Target, the methylated-DNA--protein-cysteine methyltransferase from Candidatus Dojkabacteria: MSTASDAVFRSLRLVPKGRVVTYGQLASASGIKSARAVGRILHNNPNIETNPCHRVVFADGSLSESFAFGGFEAQYELLRSEGVFFSKNKVDLKISGYHFREVDGSPLS

Starting binder, a 114-residue nanobody: QVQLQESGGGLVQAGGSLRLSCAASGSTSSFNMAGWYRQAPGKQREFVAISLAGTEAYAGSVKGRFTISRDNAKNTVYLQMNSLEPEDTAVYYCNVYVGKTQYWGQGTQVTVSA

Predicted structure:
């Protein structure tokens, strides 16, 4: 597992049940310049139980059709059950978005 | 290799209950995600229930009637089906992930008569 993968999964583990982040937020929190690279790392997630990749969504709140652990439907139903709010099949990031913290506790982006 | 064996299917009258079991063998690793799917004749396989990290999700048509559970010591996934309806008639398949690898059972028939 690469240093970039370790950083992505460490940041991902901070996202609580009922909240989501975008690929861009995860990239920024992990020190990675490319949201696309984050997507590749998440697609090779070795364990969804420890690394909750279902809590990562696109910038507009939409879900991936190719989500590695059961596709769109599995991701949708898991997030709904965790209390994530949807509007027209997209996550409402104003209600359900998560904001990473800096080391000193201040918000990241 | 993980092998899954479903059991507990059968014929039951509407309003009845069944408990499906899915026992895994051939792996020492816990499931990270487990679920149940079903396929009625002439229809596509559809989602029934998923269990992930203490979160359980259900299809709308079974919510409140079906309960998924796991016994990690036995590497077994269960589906308790209450208040069964004729529309629940299908072959039920268990599904688990060990790491990122997905495994499916052979299926068990559930038939709900009026």
């Amino acid at each position: 597992m690469s240093t970039a993968s370790d950083a992505v999964f460490r940041s991902l583990r901070l996202v609580p049940k009922g909240r989501v982040v975008t690929y861009g937020q995860l990239a920024s929190a992990s020190g990675i310049k490319s949201a696309r690279a984050v997507g590749r790392i998440l697609h090779n997630n070795p364990n969804i139980e420890t690394n909750p990749c279902h809590r990562v969504v696109f910038a507009d709140g939409s879900l991936s059709e190719s989500f590695a652990f059961g596709g769109f439907e599995a991701q949708y139903e898991l997030l709904r059950s965790e209390g994530v709010f949807f509007s027209k099949n997209k996550v409402d990031l104003k209600i359900s978005g998560y904001h990473f913290r800096e080391v000193d506790g201040s918000p990241l982006s | 290799q993980v092998q899954l064996q479903e059991s507990g299917g059968g014929l039951v009258q509407a309003g009845g209950s069944l408990r499906l079991s899915c026992a895994a063998s051939g792996s020492t690793s816990s499931f990270n995600m487990a679920g149940w799917y079903r396929q009625a004749p002439g229809k596509q396989r559809e989602f029934v229930a998923i269990s992930l990290a203490g979160t359980e999700a259900y299809a709308g048509s079974v919510k409140g009637r079906f309960t998924i559970s796991r016994d990690n010591a036995k590497n077994t996934v269960y589906l308790q089906m209450n208040s069964l309806e004729p529309e629940d008639t299908a072959v039920y398949y268990c599904n688990v992930y060990v790491g990122k690898t997905q495994y499916w059972g052979q299926g068990t028939q559930v038939t709900v008569s009026a």

The site combined a helical face of the target (Glu73, Glu77, Leu78, Ser81, Glu82) with loops carrying Lys17, Pro46 to Glu49, His54 and Phe69. At the start, the binder's framework Phe47 and CDR2 lay against the helix, while Met33 in CDR1 and Tyr97 in CDR3 met target Phe69. Numbering is sequential along each chain, not by an antibody scheme. All structures and binding outcomes here were computed, and none came from measurement.

## K100F

Computed binding went down with K100F. In CDR3, Lys100 had only grazed target Asn45 and Pro46, whereas phenylalanine rested against both and against Asn44. The added contacts did not explain the decline, and the starting design remained the current lead.

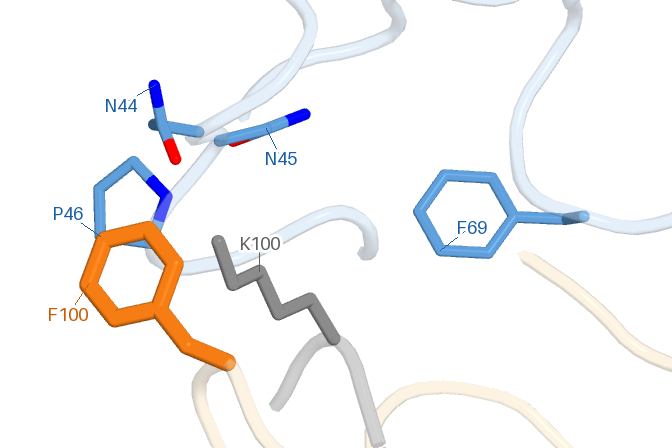
K100F near target Asn44, Asn45, Pro46 and Phe69, with the old side chain gray, the new one orange and target residues blue. Only one of the repeated predictions is pictured each time, with dashes for its possible hydrogen bonds; the discussion ignores those that don't recur across predictions.

## K100A

K100A left predicted affinity about the same. Alanine sat against target Pro46, and the result suggested that the long lysine side chain contributed little in this design. The mutation was not kept.

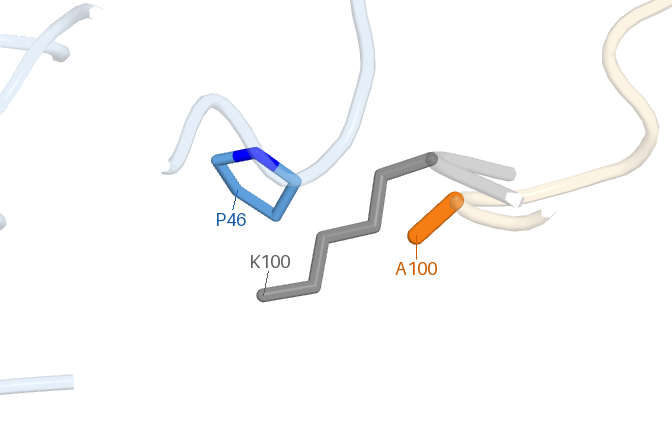
K100A beside target Pro46, with the old binder laid onto the new pose.

## Y97W and G99W

With Y97W and G99W together, predicted affinity was far lower. In CDR3, Tyr97 had leaned on target Phe69 and Gly99 had brushed target Pro46, but the mutant could not be placed reliably. Two bulky rings may have crowded the loop, though neither was tested alone.

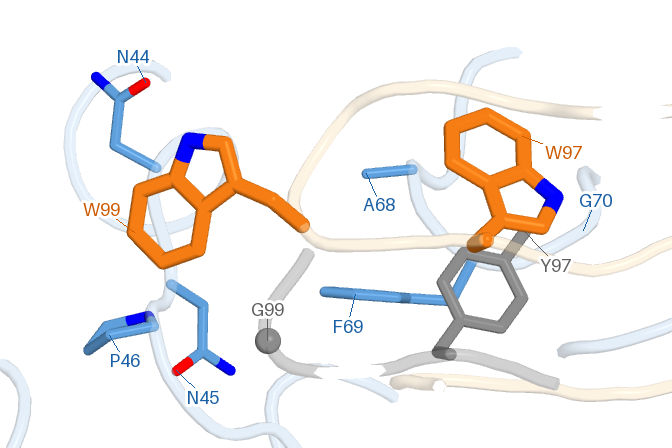
Y97W and G99W near target Pro46, Ala68, Phe69 and Gly70.

## T55R and G99D

Pairing T55R with G99D sent computed binding down sharply. Thr55 in CDR2 had hydrogen-bonded to target Lys17 and Glu82, while Gly99 in CDR3 hardly met the target. No dependable pose emerged, so disruption of the threonine's bonds was only one possible cause.

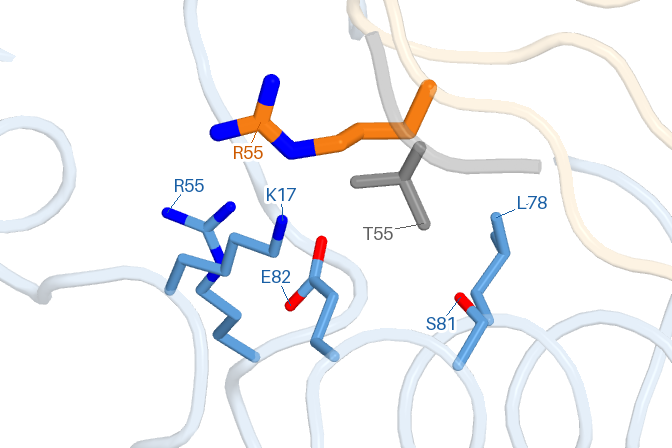
T55R among target Lys17, Arg55, Leu78, Ser81 and Glu82.

## T55N

T55N alone gave much lower predicted affinity, and the binder's position became uncertain. Asparagine can also donate and accept hydrogen bonds, so polarity was apparently not enough. Threonine's branched shape and hydroxyl position probably suited the space by target Lys17 and Glu82.

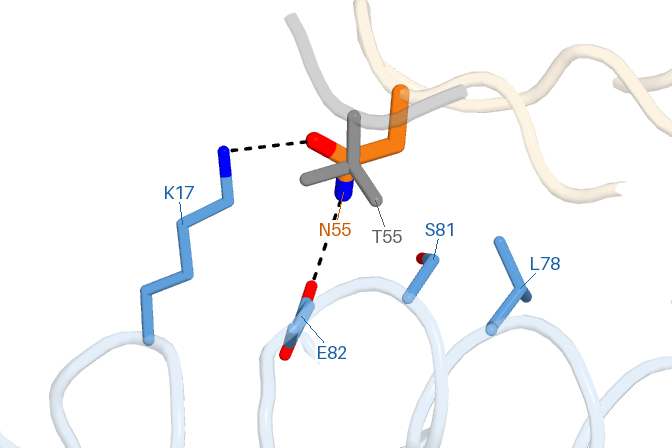
T55N near target Lys17, Leu78, Ser81 and Glu82.

## G54D

Computed binding went up with G54D. Gly54 in CDR2 had scarcely reached target Lys17, but aspartate formed a salt bridge with it. Placing a negative charge beside that positive side chain was the likely source of the gain, and this mutant became the current lead.

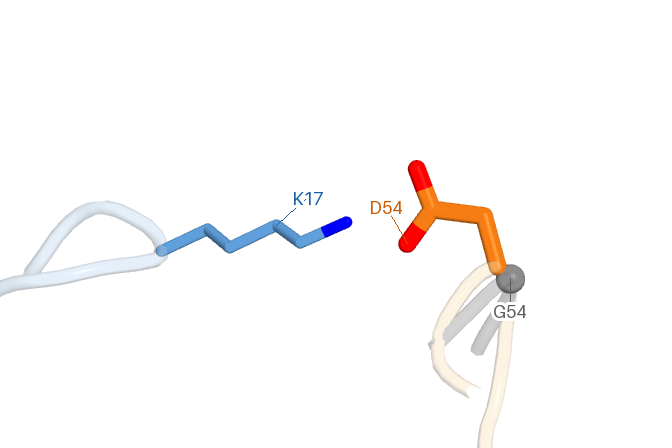
G54D beside target Lys17.

## N32S and A53G

Predicted affinity was higher after N32S and A53G, and both were carried forward. In CDR1, Asn32 had rested on target Asn47, while serine only skimmed Asn47 to Glu49. CDR2 position 53 stayed in faint contact with target Glu49.

Elsewhere, the binder lost a backbone hydrogen bond to target Ser81 and a contact with Leu78, but its Lys63 also moved away from target Arg80. Relief of that charge repulsion may have helped, although neither mutation could be credited individually.

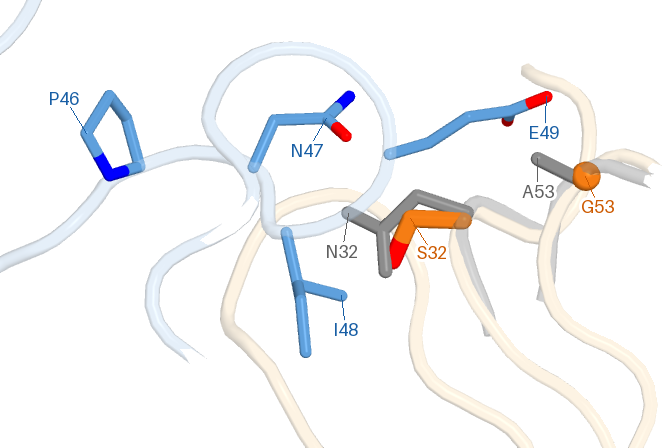
N32S and A53G along target Pro46, Asn47, Ile48 and Glu49.

## F31N

F31N lowered predicted affinity. Both side chains at this CDR1 position made only glancing contact with target Glu49, so the interface offered no explanation. Phenylalanine may have supported the loop's own shape, and it was retained.

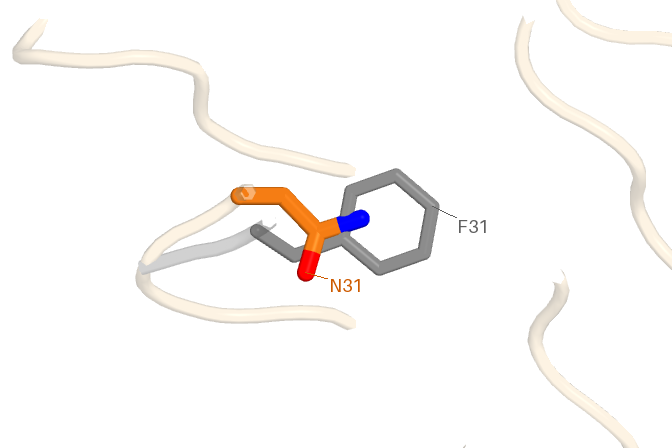
F31N, with no target residue close enough to draw.

## I50S and Y97L

The I50S and Y97L mutant had far lower predicted affinity, with no trustworthy pose. In the current lead, CDR2 Ile50 lay against target Ala74 and Leu78, while CDR3 Tyr97 met target Phe69 and hydrogen-bonded to the backbone of target Gly70. Serine offers less nonpolar surface, and leucine lacks both ring and hydroxyl, so either change could have been responsible.

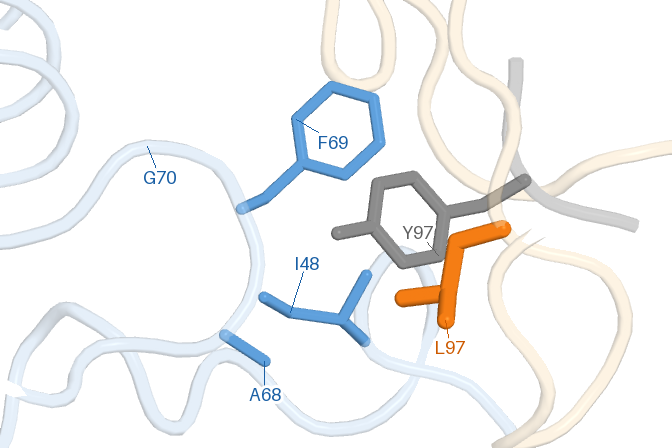
Y97L near target Ile48, Ala68, Phe69 and Gly70.

## S32P and G99L

Computed binding went down steeply with S32P and G99L. Proline in CDR1 pressed on target Asn47 and Glu49 more closely than serine had, while leucine in CDR3, like glycine, hardly touched the target. Binder Thr55 lost its hold on target Glu82, binder Lys100 left target Phe69, and binder Lys63 again approached target Arg80. An unfavorable shift in pose seemed plausible, though the two mutations were not separated.

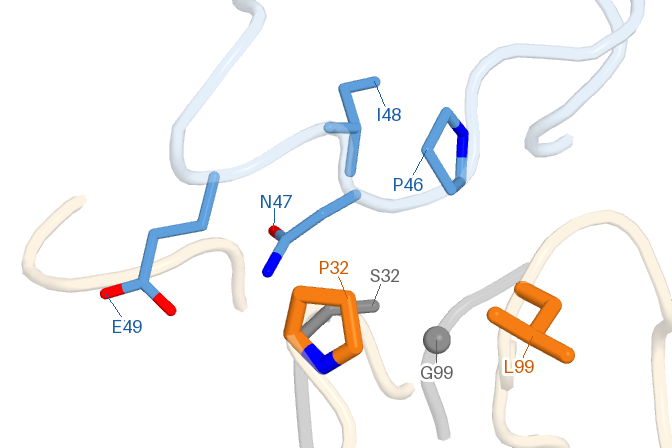
S32P and G99L by target Pro46, Asn47, Ile48 and Glu49.

## A57E

A57E made predicted affinity much lower. Ala57 in CDR2 had sat directly against target Glu77, and the mutant had no convincing placement. Glutamate probably brought too much bulk to this spot, perhaps compounded by repulsion between the two acids.

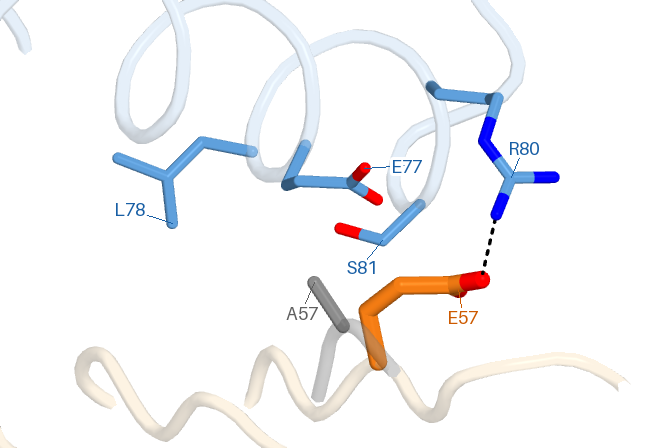
A57E near target Glu77, Leu78, Arg80 and Ser81.

## T101D and Q102E

With T101D and Q102E, computed binding went up, and the pair joined the current lead. Neither CDR3 position held a consistent target contact before or after, so direct interactions did not explain the gain. The added negative charges might have acted through longer-range electrostatics or loop shape.

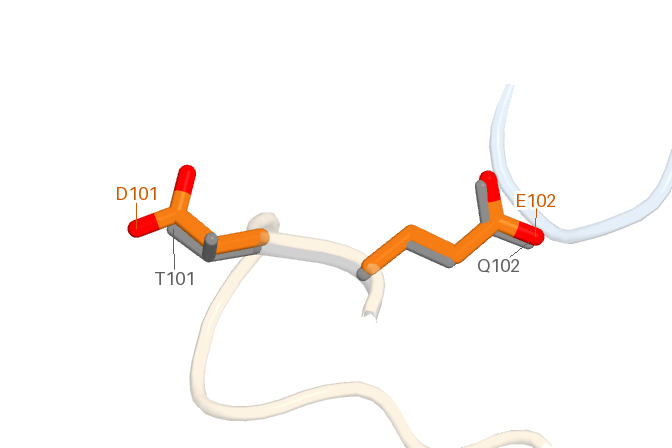
T101D and Q102E, with no target residue near enough to show.

## L52F and G53S

Predicted affinity was far lower for L52F with G53S, both in CDR2. Phenylalanine touched the same target residues as Leu52 had (Ile48, Glu49, His54 and Leu78), and serine made closer contact with target Glu49 than glycine did. No lost contact accounted for the drop, but both replacements were larger and may have overfilled a snug space.

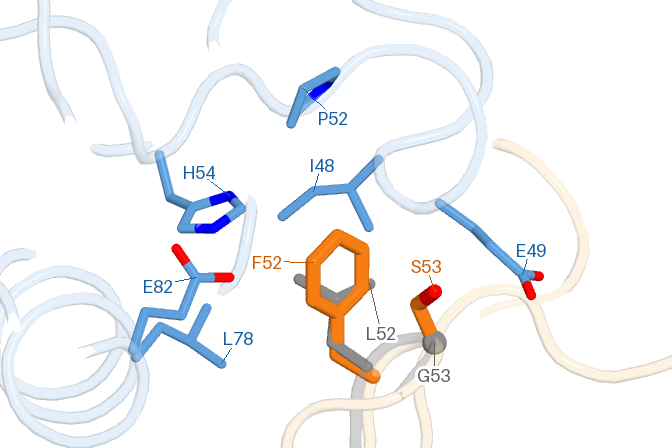
L52F and G53S among target Ile48, Glu49, His54 and Leu78.

## D54Y and Y58E

D54Y and Y58E brought computed binding down by a wide margin. In CDR2, Tyr54 traded the aspartate's salt bridge and backbone hydrogen bond with target Lys17 for bonds to the backbone of target Ile48 and Glu49. Binder Tyr58 had made a backbone hydrogen bond with target Arg80, whereas glutamate merely brushed the like-charged target Glu77.

The salt bridge from framework Arg70 to target Glu49 also disappeared. New hydrogen bonds apparently could not offset these losses, though each mutation's share was unknown.

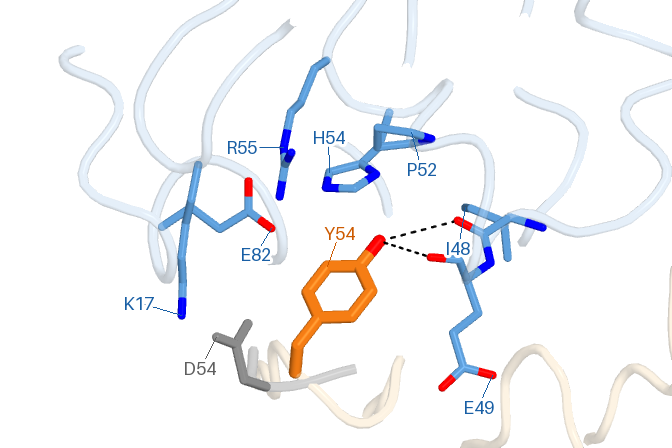
D54Y near target Lys17, Ile48, Glu49 and His54.

## T55W

Predicted affinity was lower with T55W. Tryptophan spread across target Lys17, Ser81 and Glu82 and hydrogen-bonded to Ser81, but the threonine's bond to Glu82 was gone, as was binder Arg70's salt bridge. The smaller asparagine had also fared poorly here, which suggested a need for threonine's particular geometry more than a simple size limit.

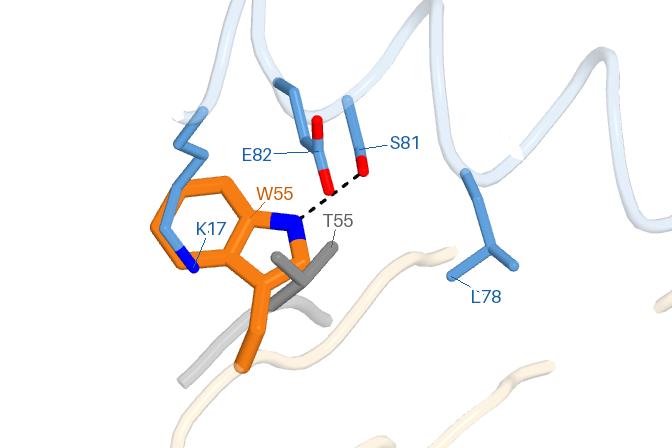
T55W beside target Lys17, Leu78, Ser81 and Glu82.

## A57L

Computed binding went down markedly with A57L. Alanine had contacted target Glu77, and leucine also reached Leu78 and Ser81. However, binder Ile50 lost target Leu78, binder Leu52 lost target His54, and binder Asp54 lost its salt bridge. Together with A57E, this suggested that a larger residue here pried CDR2 out of position.

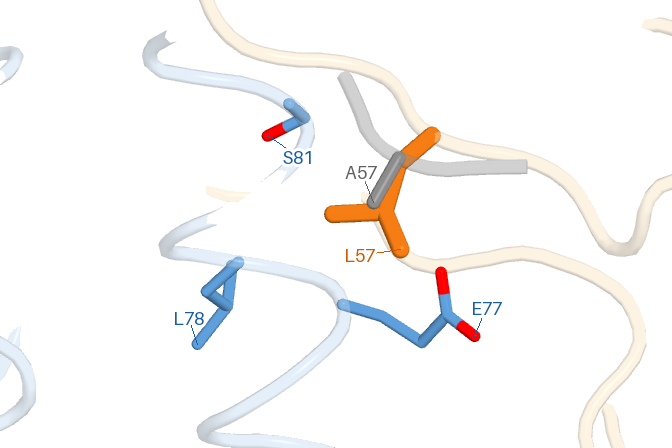
A57L against target Glu77, Leu78 and Ser81.

## The resulting design

The best design carried N32S, A53G, G54D, T101D and Q102E. Its predicted affinity was far higher than the starting nanobody's, and its interface was modelled with confidence.

Final sequence: QVQLQESGGGLVQAGGSLRLSCAASGSTSSFSMAGWYRQAPGKQREFVAISLGDTEAYAGSVKGRFTISRDNAKNTVYLQMNSLEPEDTAVYYCNVYVGKDEYWGQGTQVTVSA

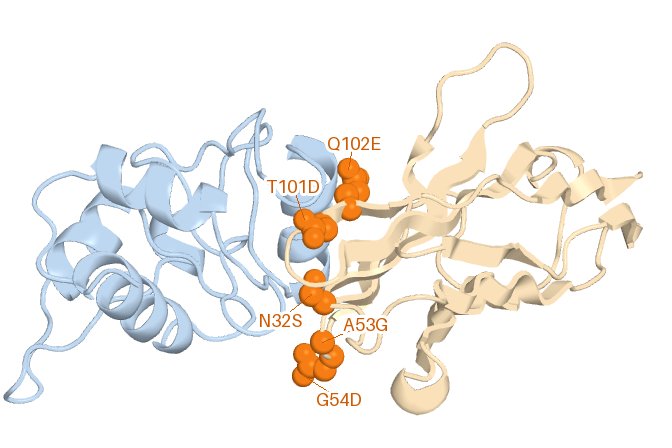
The whole final complex, with the target pale blue, the binder pale orange and side chains that differ from the start as orange spheres.

## What the target wanted

The predictions favored a closely fitted CDR2. Its aliphatic Ile50 and Leu52 covered target Leu78 and nearby residues, and a small Ala57 sat against target Glu77. Around these, the binder paired acidic Asp54 with target Lys17, the Thr55 hydroxyl with target Glu82, the Tyr58 backbone with target Arg80, and basic Arg70 with target Glu49. Binder Met33 and Tyr97 supplied nonpolar and aromatic surface for target Phe69, and binder Phe47 lay on the helix. Small residues at binder positions 32 and 53 and acidic ones at 101 and 102 were favored, each tested only as a pair.

The predictions disfavored enlarging binder Ala57, the tested replacements of Thr55 and Phe31, and phenylalanine at position 100. Added bulk at binder positions 52 and 53 and replacements of Tyr97 or Gly99 also looked unfavorable, though only in double mutants. Extra contact from a bigger side chain repeatedly came with lower predicted affinity, while the one gain traceable to a single mutation came from matching a target charge.